# Designing a minibinder for the resolvase RecU

The target is a viral RecU, a Holliday junction resolvase.

Target sequence: MANGKATEFKTSQLLRSFYRLNITIQRLPDKYDTGKFEDVRPSDFIVIGLGGKTSFVECKESEKLKTSFSILSTFRKGQVQGMRLAEKLNIPYYVVFNFLSTNQMFLVPSKEILNCLDSGKKSIPFKTIEQYPWTTGELPNL

The site spans exposed loops, a strand surface and a neighbouring helix. The binder, 75 residues long, meets it with two helices.

Starting design: SEEQEEEDEQGQELLNVALDIIQNAYEKKRIEFVRKPVFDIFEIAKQMFPDSEKVKEYVKDLKDKFERRKEALKQ

Predicted starting complex, target first:
């Protein structure tokens, strides 16, 4: 599972198609990982809807479906830290999984990732991801 | 140190997102609308980079800028 610029673009387009002018999508800038310093930004996007409702959105893409996906190879330490901070501050954090081979997208609450980690698991099952199909661009908290 | 400088830079880049939000909201005369997301970003930056004095100072500066922008819209 990897970060994909095409999936970031598709995600922002879906959000804009659903919310039109009632959404602000702020992309957090990438830092190239040179091995000296970790990229600690919390997510790809900070999304702001009506009433100032804030969400974090992280985008991941994979060519193929698998029965599970390694959390530590899928998410950088800063992204997991971001998920935990968002939970502490009661800010929704979503992970968009985009599977290119099936052209399917899923909007998974970060709590599913954290529940796996907190239970001692190293991977998130696709059976968990598939519970969250995402076709319209709607975020549940907006 | 190089590690501290990197944390300072990453924290400042995160806080620049808050600045962009403040500036855009000010142009649209809706500064209070963005108070919550802006202050949420401040708390995230402070907790992600707790040892960065530059992050603490930038948060203080941006809080001050937010309040000045809000006051300017009342006049």
């Amino acid at each position: 599972m990897a970060n994909g610029k095409a999936t970031e673009f598709k995600t922002s387009q879906l959000l804009r198609s659903f919310y039109r002018l009632n959404i602000t999508i702020q992309r957090l800038p990438d830092k190239y990982d040179t091995g000296k310093f970790e990229d600690v930004r919390p997510s790809d996007f900070i999304v702001i809807g009506l009433g100032g409702k804030t969400s974090f959105v992280e985008c991941k893409e994979s060519e193929k479906l698998k029965t599970s996906f390694s959390i530590l190879s899928t998410f950088r330490k800063g992204q997991v830290q971001g998920m935990r901070l968002a939970e502490k501050l009661n800010i929704p954090y979503y992970v968009v999984f985009n599977f290119l081979s099936t052209n399917q997208m899923f909007l998974v609450p970060s709590k599913e990732i954290l529940n796996c980690l907190d239970s001692g698991k190293k991977s998130i099952p696709f059976k968990t991801i598939e519970q969250y199909p995402w076709t319209t661009g709607e975020l549940p908290n907006l | 140190s190089e590690e501290q400088e990197e944390e300072d830079e990453q924290g400042q880049e995160l806080l620049n997102v808050a600045l962009d939000i403040i500036q855009n909201a000010y142009e649209k005369k809706r500064i209070e609308f963005v108070r919550k997301p802006v202050f949420d970003i401040f708390e995230i930056a402070k907790q992600m980079f707790p040892d960065s004095e530059k992050v603490k100072e930038y948060v203080k500066d941006l809080k001050d800028k937010f309040e000045r922008r809000k006051e300017a819209l009342k006049q």

Binder helix 1 runs along the target's loop from L28 to V40, while helix 2 covers target I46, I48, F56 and L85. Every structure and outcome here is computed, not measured. Each candidate is made from the working design, the best so far, and replacements always name binder residues.

## Along both binder helices

Problem 1. Is a candidate with E3->D, E13->Y and P37->Y better, worse or the same?

Solution. Worse, by prediction, with no reliable pose. Binder E3 originally rests on target F37, E13 grazes target P29 and K31, and P37 fits against target I48, G52 and T54. Tyrosine may crowd that last spot, but the replacements cannot be judged separately.

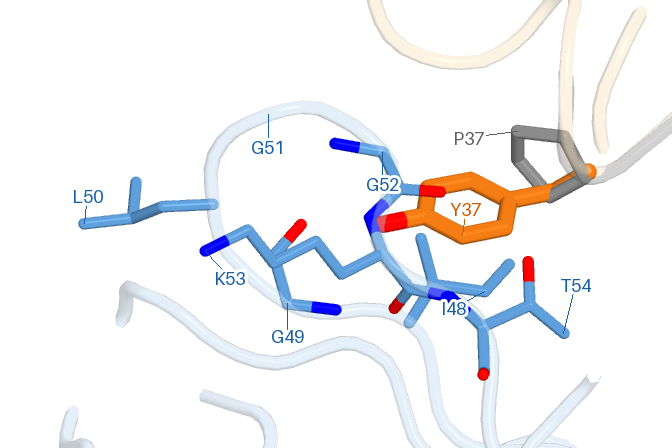
P37->Y overlaid on the earlier pose near target I48, G52 and T54, with the old side chain gray, the new orange and target residues blue. In every panel, a dashed line is a polar contact in that particular model; the text follows the consensus of the predictions, so the two can differ.

Problem 2. Does V17->M cost any binding?

Solution. Yes, predicted binding falls, and the pose becomes uncertain. The valine sits against target Q26 and L28, a spot that may suit a compact side chain better than a long, flexible one.

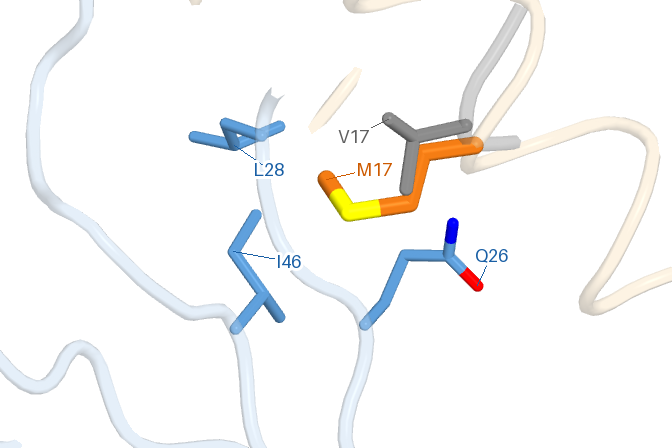
V17->M near target Q26, L28 and I46.

Problem 3. Should we expect improvement from Q10->E, E13->K and Q47->E?

Solution. No, expect a decline, without a dependable pose. Binder Q10 hydrogen-bonds to the backbone of target E38 and V40, and Q47 to target K88. Glutamate lacks glutamine's donor group, which might matter at position 10, though no replacement is isolated.

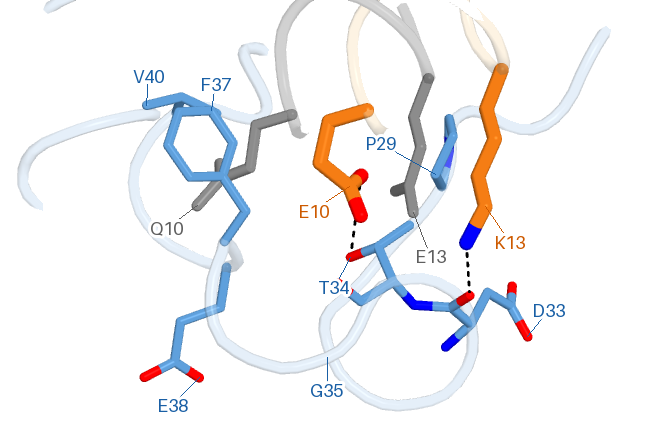
Q10->E and E13->K near target P29, E38 and V40.

Problem 4. How does a candidate with I44->T, Q47->R and F49->Y compare?

Solution. It is predicted to be far worse and cannot be placed confidently. Binder I44 lies against target F56, L85 and L89, and F49 against target V40. Threonine offers less hydrophobic surface, and arginine may repel target K88; either could contribute.

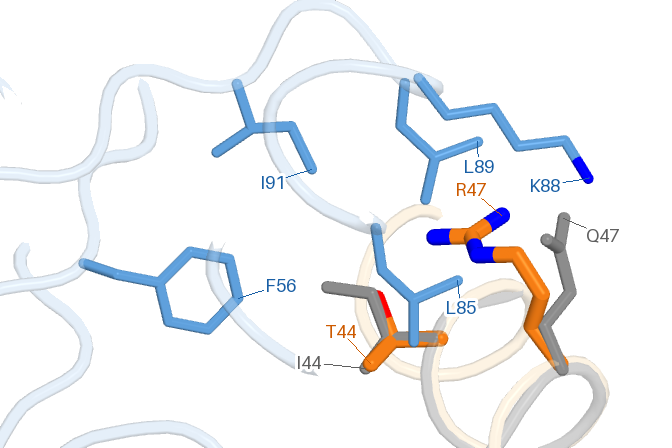
I44->T and Q47->R overlaid on the earlier pose near target F56, L85 and K88.

Problem 5. Is there a price for E9->M, I21->T and D40->E?

Solution. Yes, modelled binding weakens, leaving no trustworthy pose. Methionine cannot keep binder E9's salt bridge to target K31, and threonine may cover target Q26 and I48 less well than I21. Binder D40 starts beside target I91. Individual effects remain unknown.

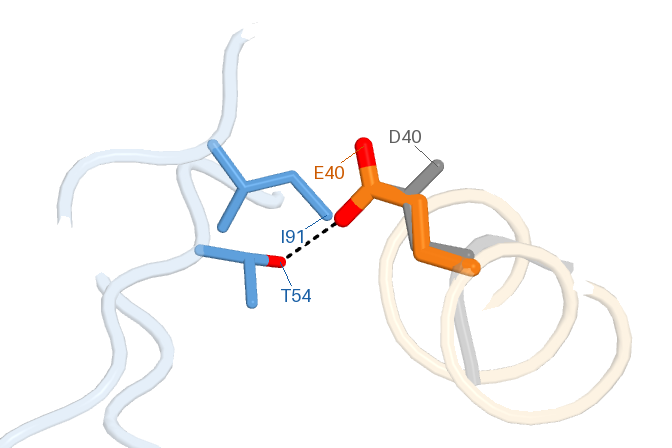
D40->E near target T54 and I91.

## The tip of helix 1 and the middle of helix 2

Problem 6. If we introduce E2->L, should the binder improve?

Solution. No, expect no meaningful change. Glutamate pairs with target K36 and touches target F37, whereas leucine finds no lasting partner. Nearby contacts disappear too, including binder E9's salt bridge, suggesting that this tip contributes little. The starting design stays.

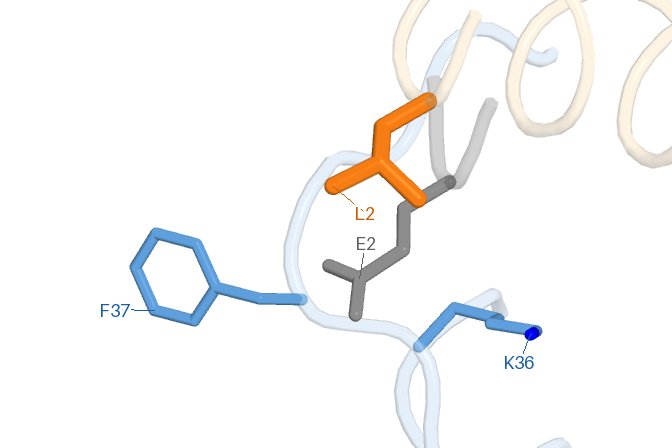
E2->L near target K36 and F37.

Problem 7. Are E2->D, P37->F and M48->Q together better, worse or the same?

Solution. Worse in the prediction, with an unresolved pose. A large ring again replaces the proline, and glutamine makes the contact with target V40 and Q81 more polar. Both are plausible causes, neither established.

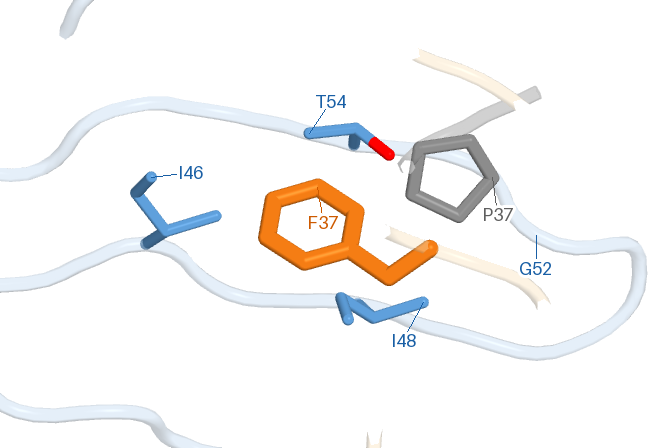
P37->F near target I48, G52 and T54.

Problem 8. Do E13->D, D40->F and I41->L cost anything?

Solution. No, predicted binding improves, and this becomes the working design. Where aspartate met target I91, phenylalanine settles among target P42, F56, G82, L85 and A86. Binder L41 keeps the contact with target I46, while D13 only brushes target T34. The pose shifts, and binder E2 loses its salt bridge. Filling a hydrophobic hollow is the likeliest explanation, although the replacements arrive together.

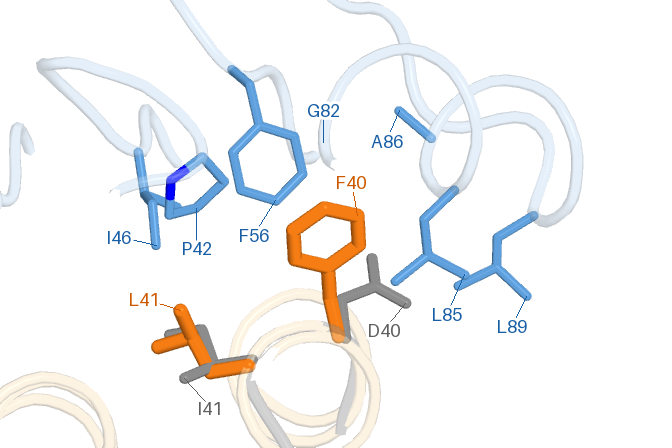
D40->F and I41->L near target P42, I46, F56 and L85, with the old binder overlaid on the new pose.

Problem 9. Should K36->L, F40->D and M48->K bring improvement?

Solution. No, expect a steep decline and no credible pose. Binder K36 only skims target T54 and I91, but the other replacements put charges where F40 fills the hollow and M48 covers target V40, G78 and Q81. Those charges are the likelier culprits.

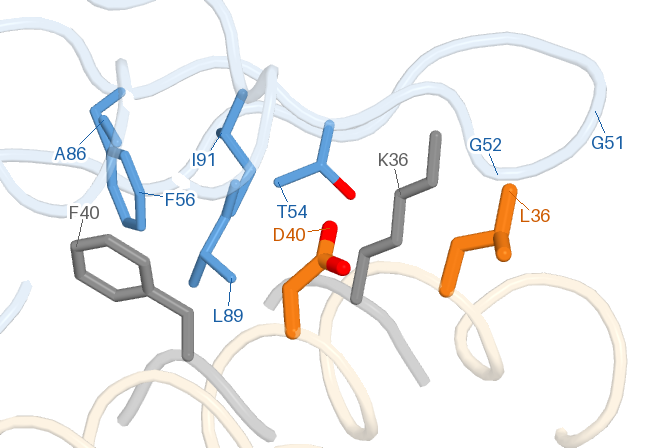
F40->D and K36->L near target T54, F56, A86 and I91.

## The edges of the interface

Problem 10. How does Q47->E alone compare?

Solution. Better, by prediction, and it joins the working design. Both side chains just reach target L85, and binder F40 gains contact with target I91. A negative charge near target K88 may help, although no steady salt bridge appears. Evidently a replacement from a losing combination, as in Problem 3, can help in another setting.

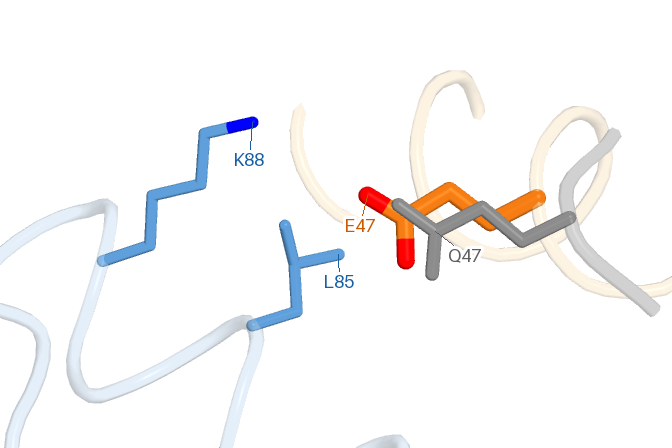
Q47->E near target L85 and K88.

Problem 11. Does E47->R cost any binding?

Solution. Yes, a great deal of predicted binding is lost. Arginine brings a positive charge close to target K88, while binder Q10 loses its packing against target V40, and M48 against target G78. Repulsion fits the order here: glutamate, then glutamine, then arginine.

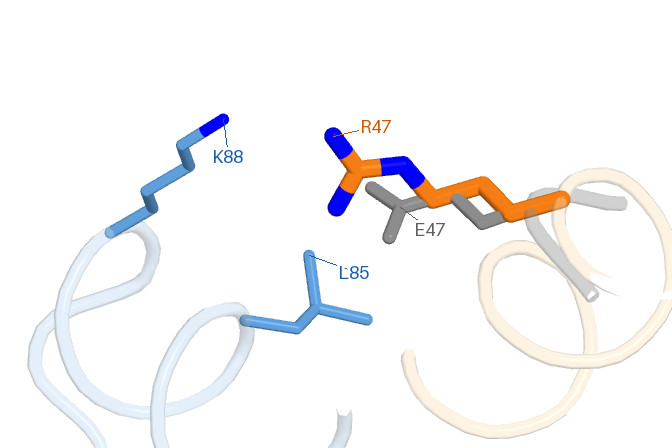
E47->R near target L85 and K88.

Problem 12. Would we expect E9->F to help?

Solution. No, expect a decline. Neither side chain holds a target contact in this pose. Binder F33 loses target G52 and F40 loses target P42, although E47 gains a salt bridge to target K88. The contacts do not clearly explain this distant effect.

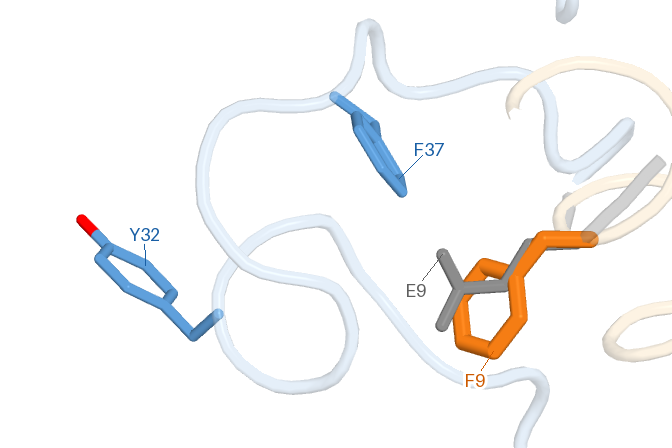
E9->F near target Y32 and F37.

Problem 13. Is a candidate with Q10->S, V17->N and M48->W better, worse or the same?

Solution. Far worse, as computed. Serine scarcely reaches target V40, which glutamine lay against, and asparagine exchanges target Q26 and P29 for L28. Tryptophan keeps methionine's partners and adds target R41, so extra contact alone does not guarantee improvement. Blame cannot be apportioned.

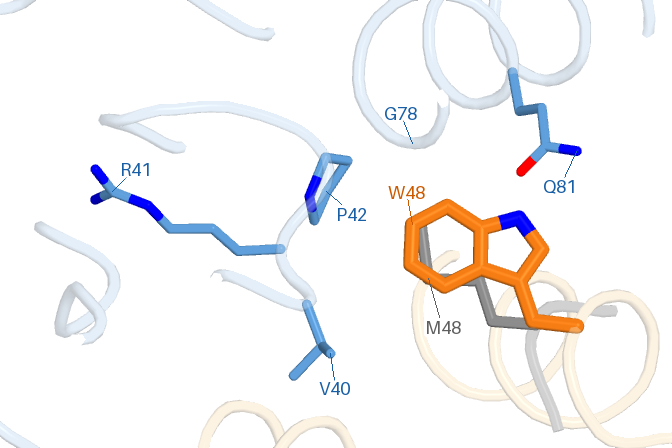
M48->W near target V40, R41, G78 and Q81.

## Helix 2 across the strands and the target helix

Problem 14. Is anything sacrificed by F33->T?

Solution. Yes, modelled binding drops. Phenylalanine lies over target G51 and G52, whereas threonine only grazes G52, and binder F40 loses target P42. Glycines leave backbone exposed, which a flat ring probably covers better.

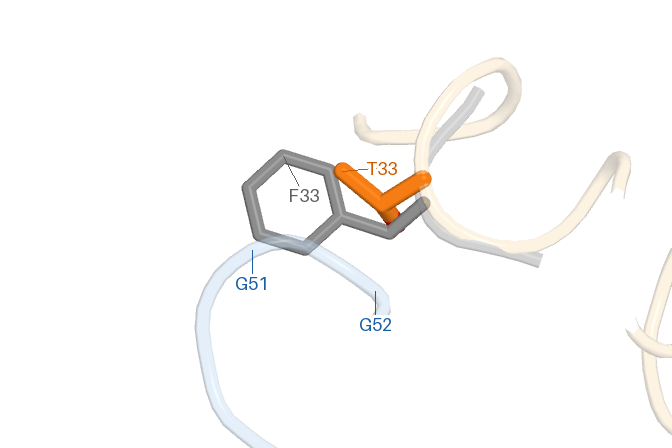
F33->T near target G51 and G52.

Problem 15. Should the binder improve with P37->N?

Solution. No, expect a large decline, with no convincing pose. Proline nestles against target I48 and T54. Every candidate replacing it loses, and this one isolates the position, suggesting a need for its compact, nonpolar ring or its backbone constraint.

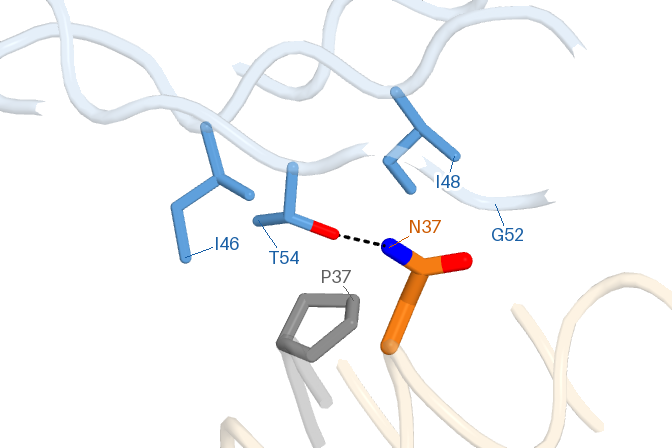
P37->N near target I48, G52 and T54.

Problem 16. Where does I44->F stand against the working design?

Solution. It is predicted to be far better and is carried forward. Isoleucine touches target Q81 and L85; phenylalanine keeps both and reaches target V40, R41, P42, G78 and G82. The ring apparently fills spare room between the target's loop and helix. Binder E2 and E3 also regain their loop contacts, while M48 loses target G78.

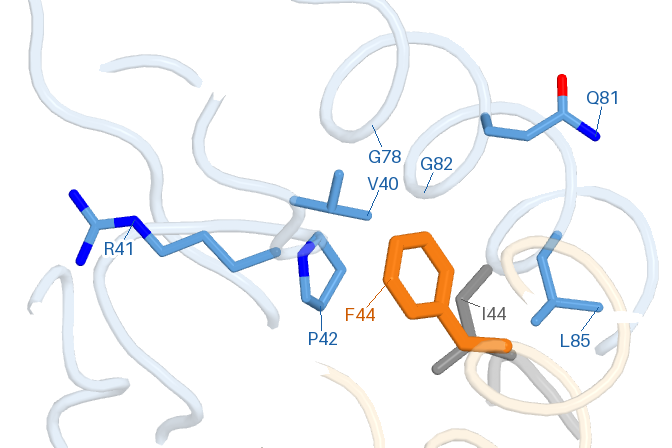
I44->F among target V40, R41, P42, G78, Q81, G82 and L85.

Problem 17. Does E43->N cost anything?

Solution. No, predicted binding holds about level. Both side chains lean on target L85, so the charge seems unimportant. The working design keeps glutamate.

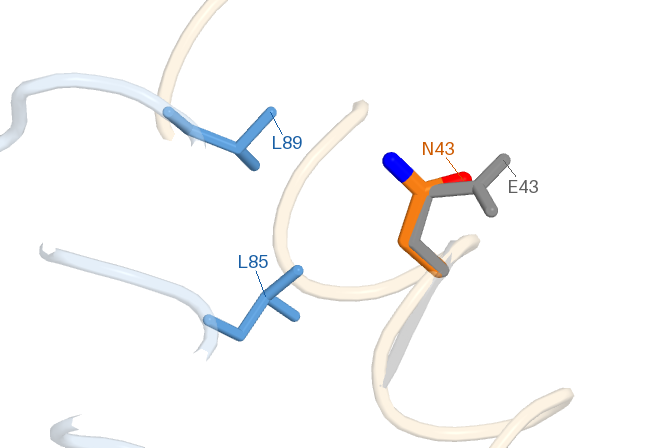
E43->N near target L85 and L89.

## What this target wants

The best design is the candidate from Problem 16, carrying E13->D, D40->F, I41->L, I44->F and Q47->E. It is predicted to bind far better than the start, with a confidently modelled interface.

Final design: SEEQEEEDEQGQDLLNVALDIIQNAYEKKRIEFVRKPVFFLFEFAKEMFPDSEKVKEYVKDLKDKFERRKEALKQ

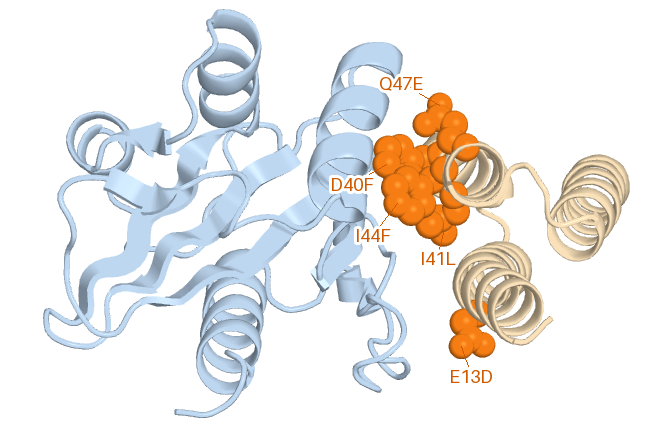
The final complex, with the target pale blue, the binder pale orange and side chains differing from the start as orange spheres.

The predictions favor an interface carried by binder helix 2. They favor phenylalanine at 44, between the target's loop and helix, and probably at 40, against target F56 and L85. They also favor proline at 37, a broad ring at 33 over the target's glycines, and an acidic residue at 47 near target K88. On helix 1, compact V17 is preferred to methionine, and Q10's backbone hydrogen bonds look worth keeping. Binder positions 2 and 43 each tolerate the replacement tried alone there.

The predictions argue against positive charge at 47, small polar residues at 33 or 37, phenylalanine at 9 and, less certainly, polar or charged side chains at 40, 44 and 48.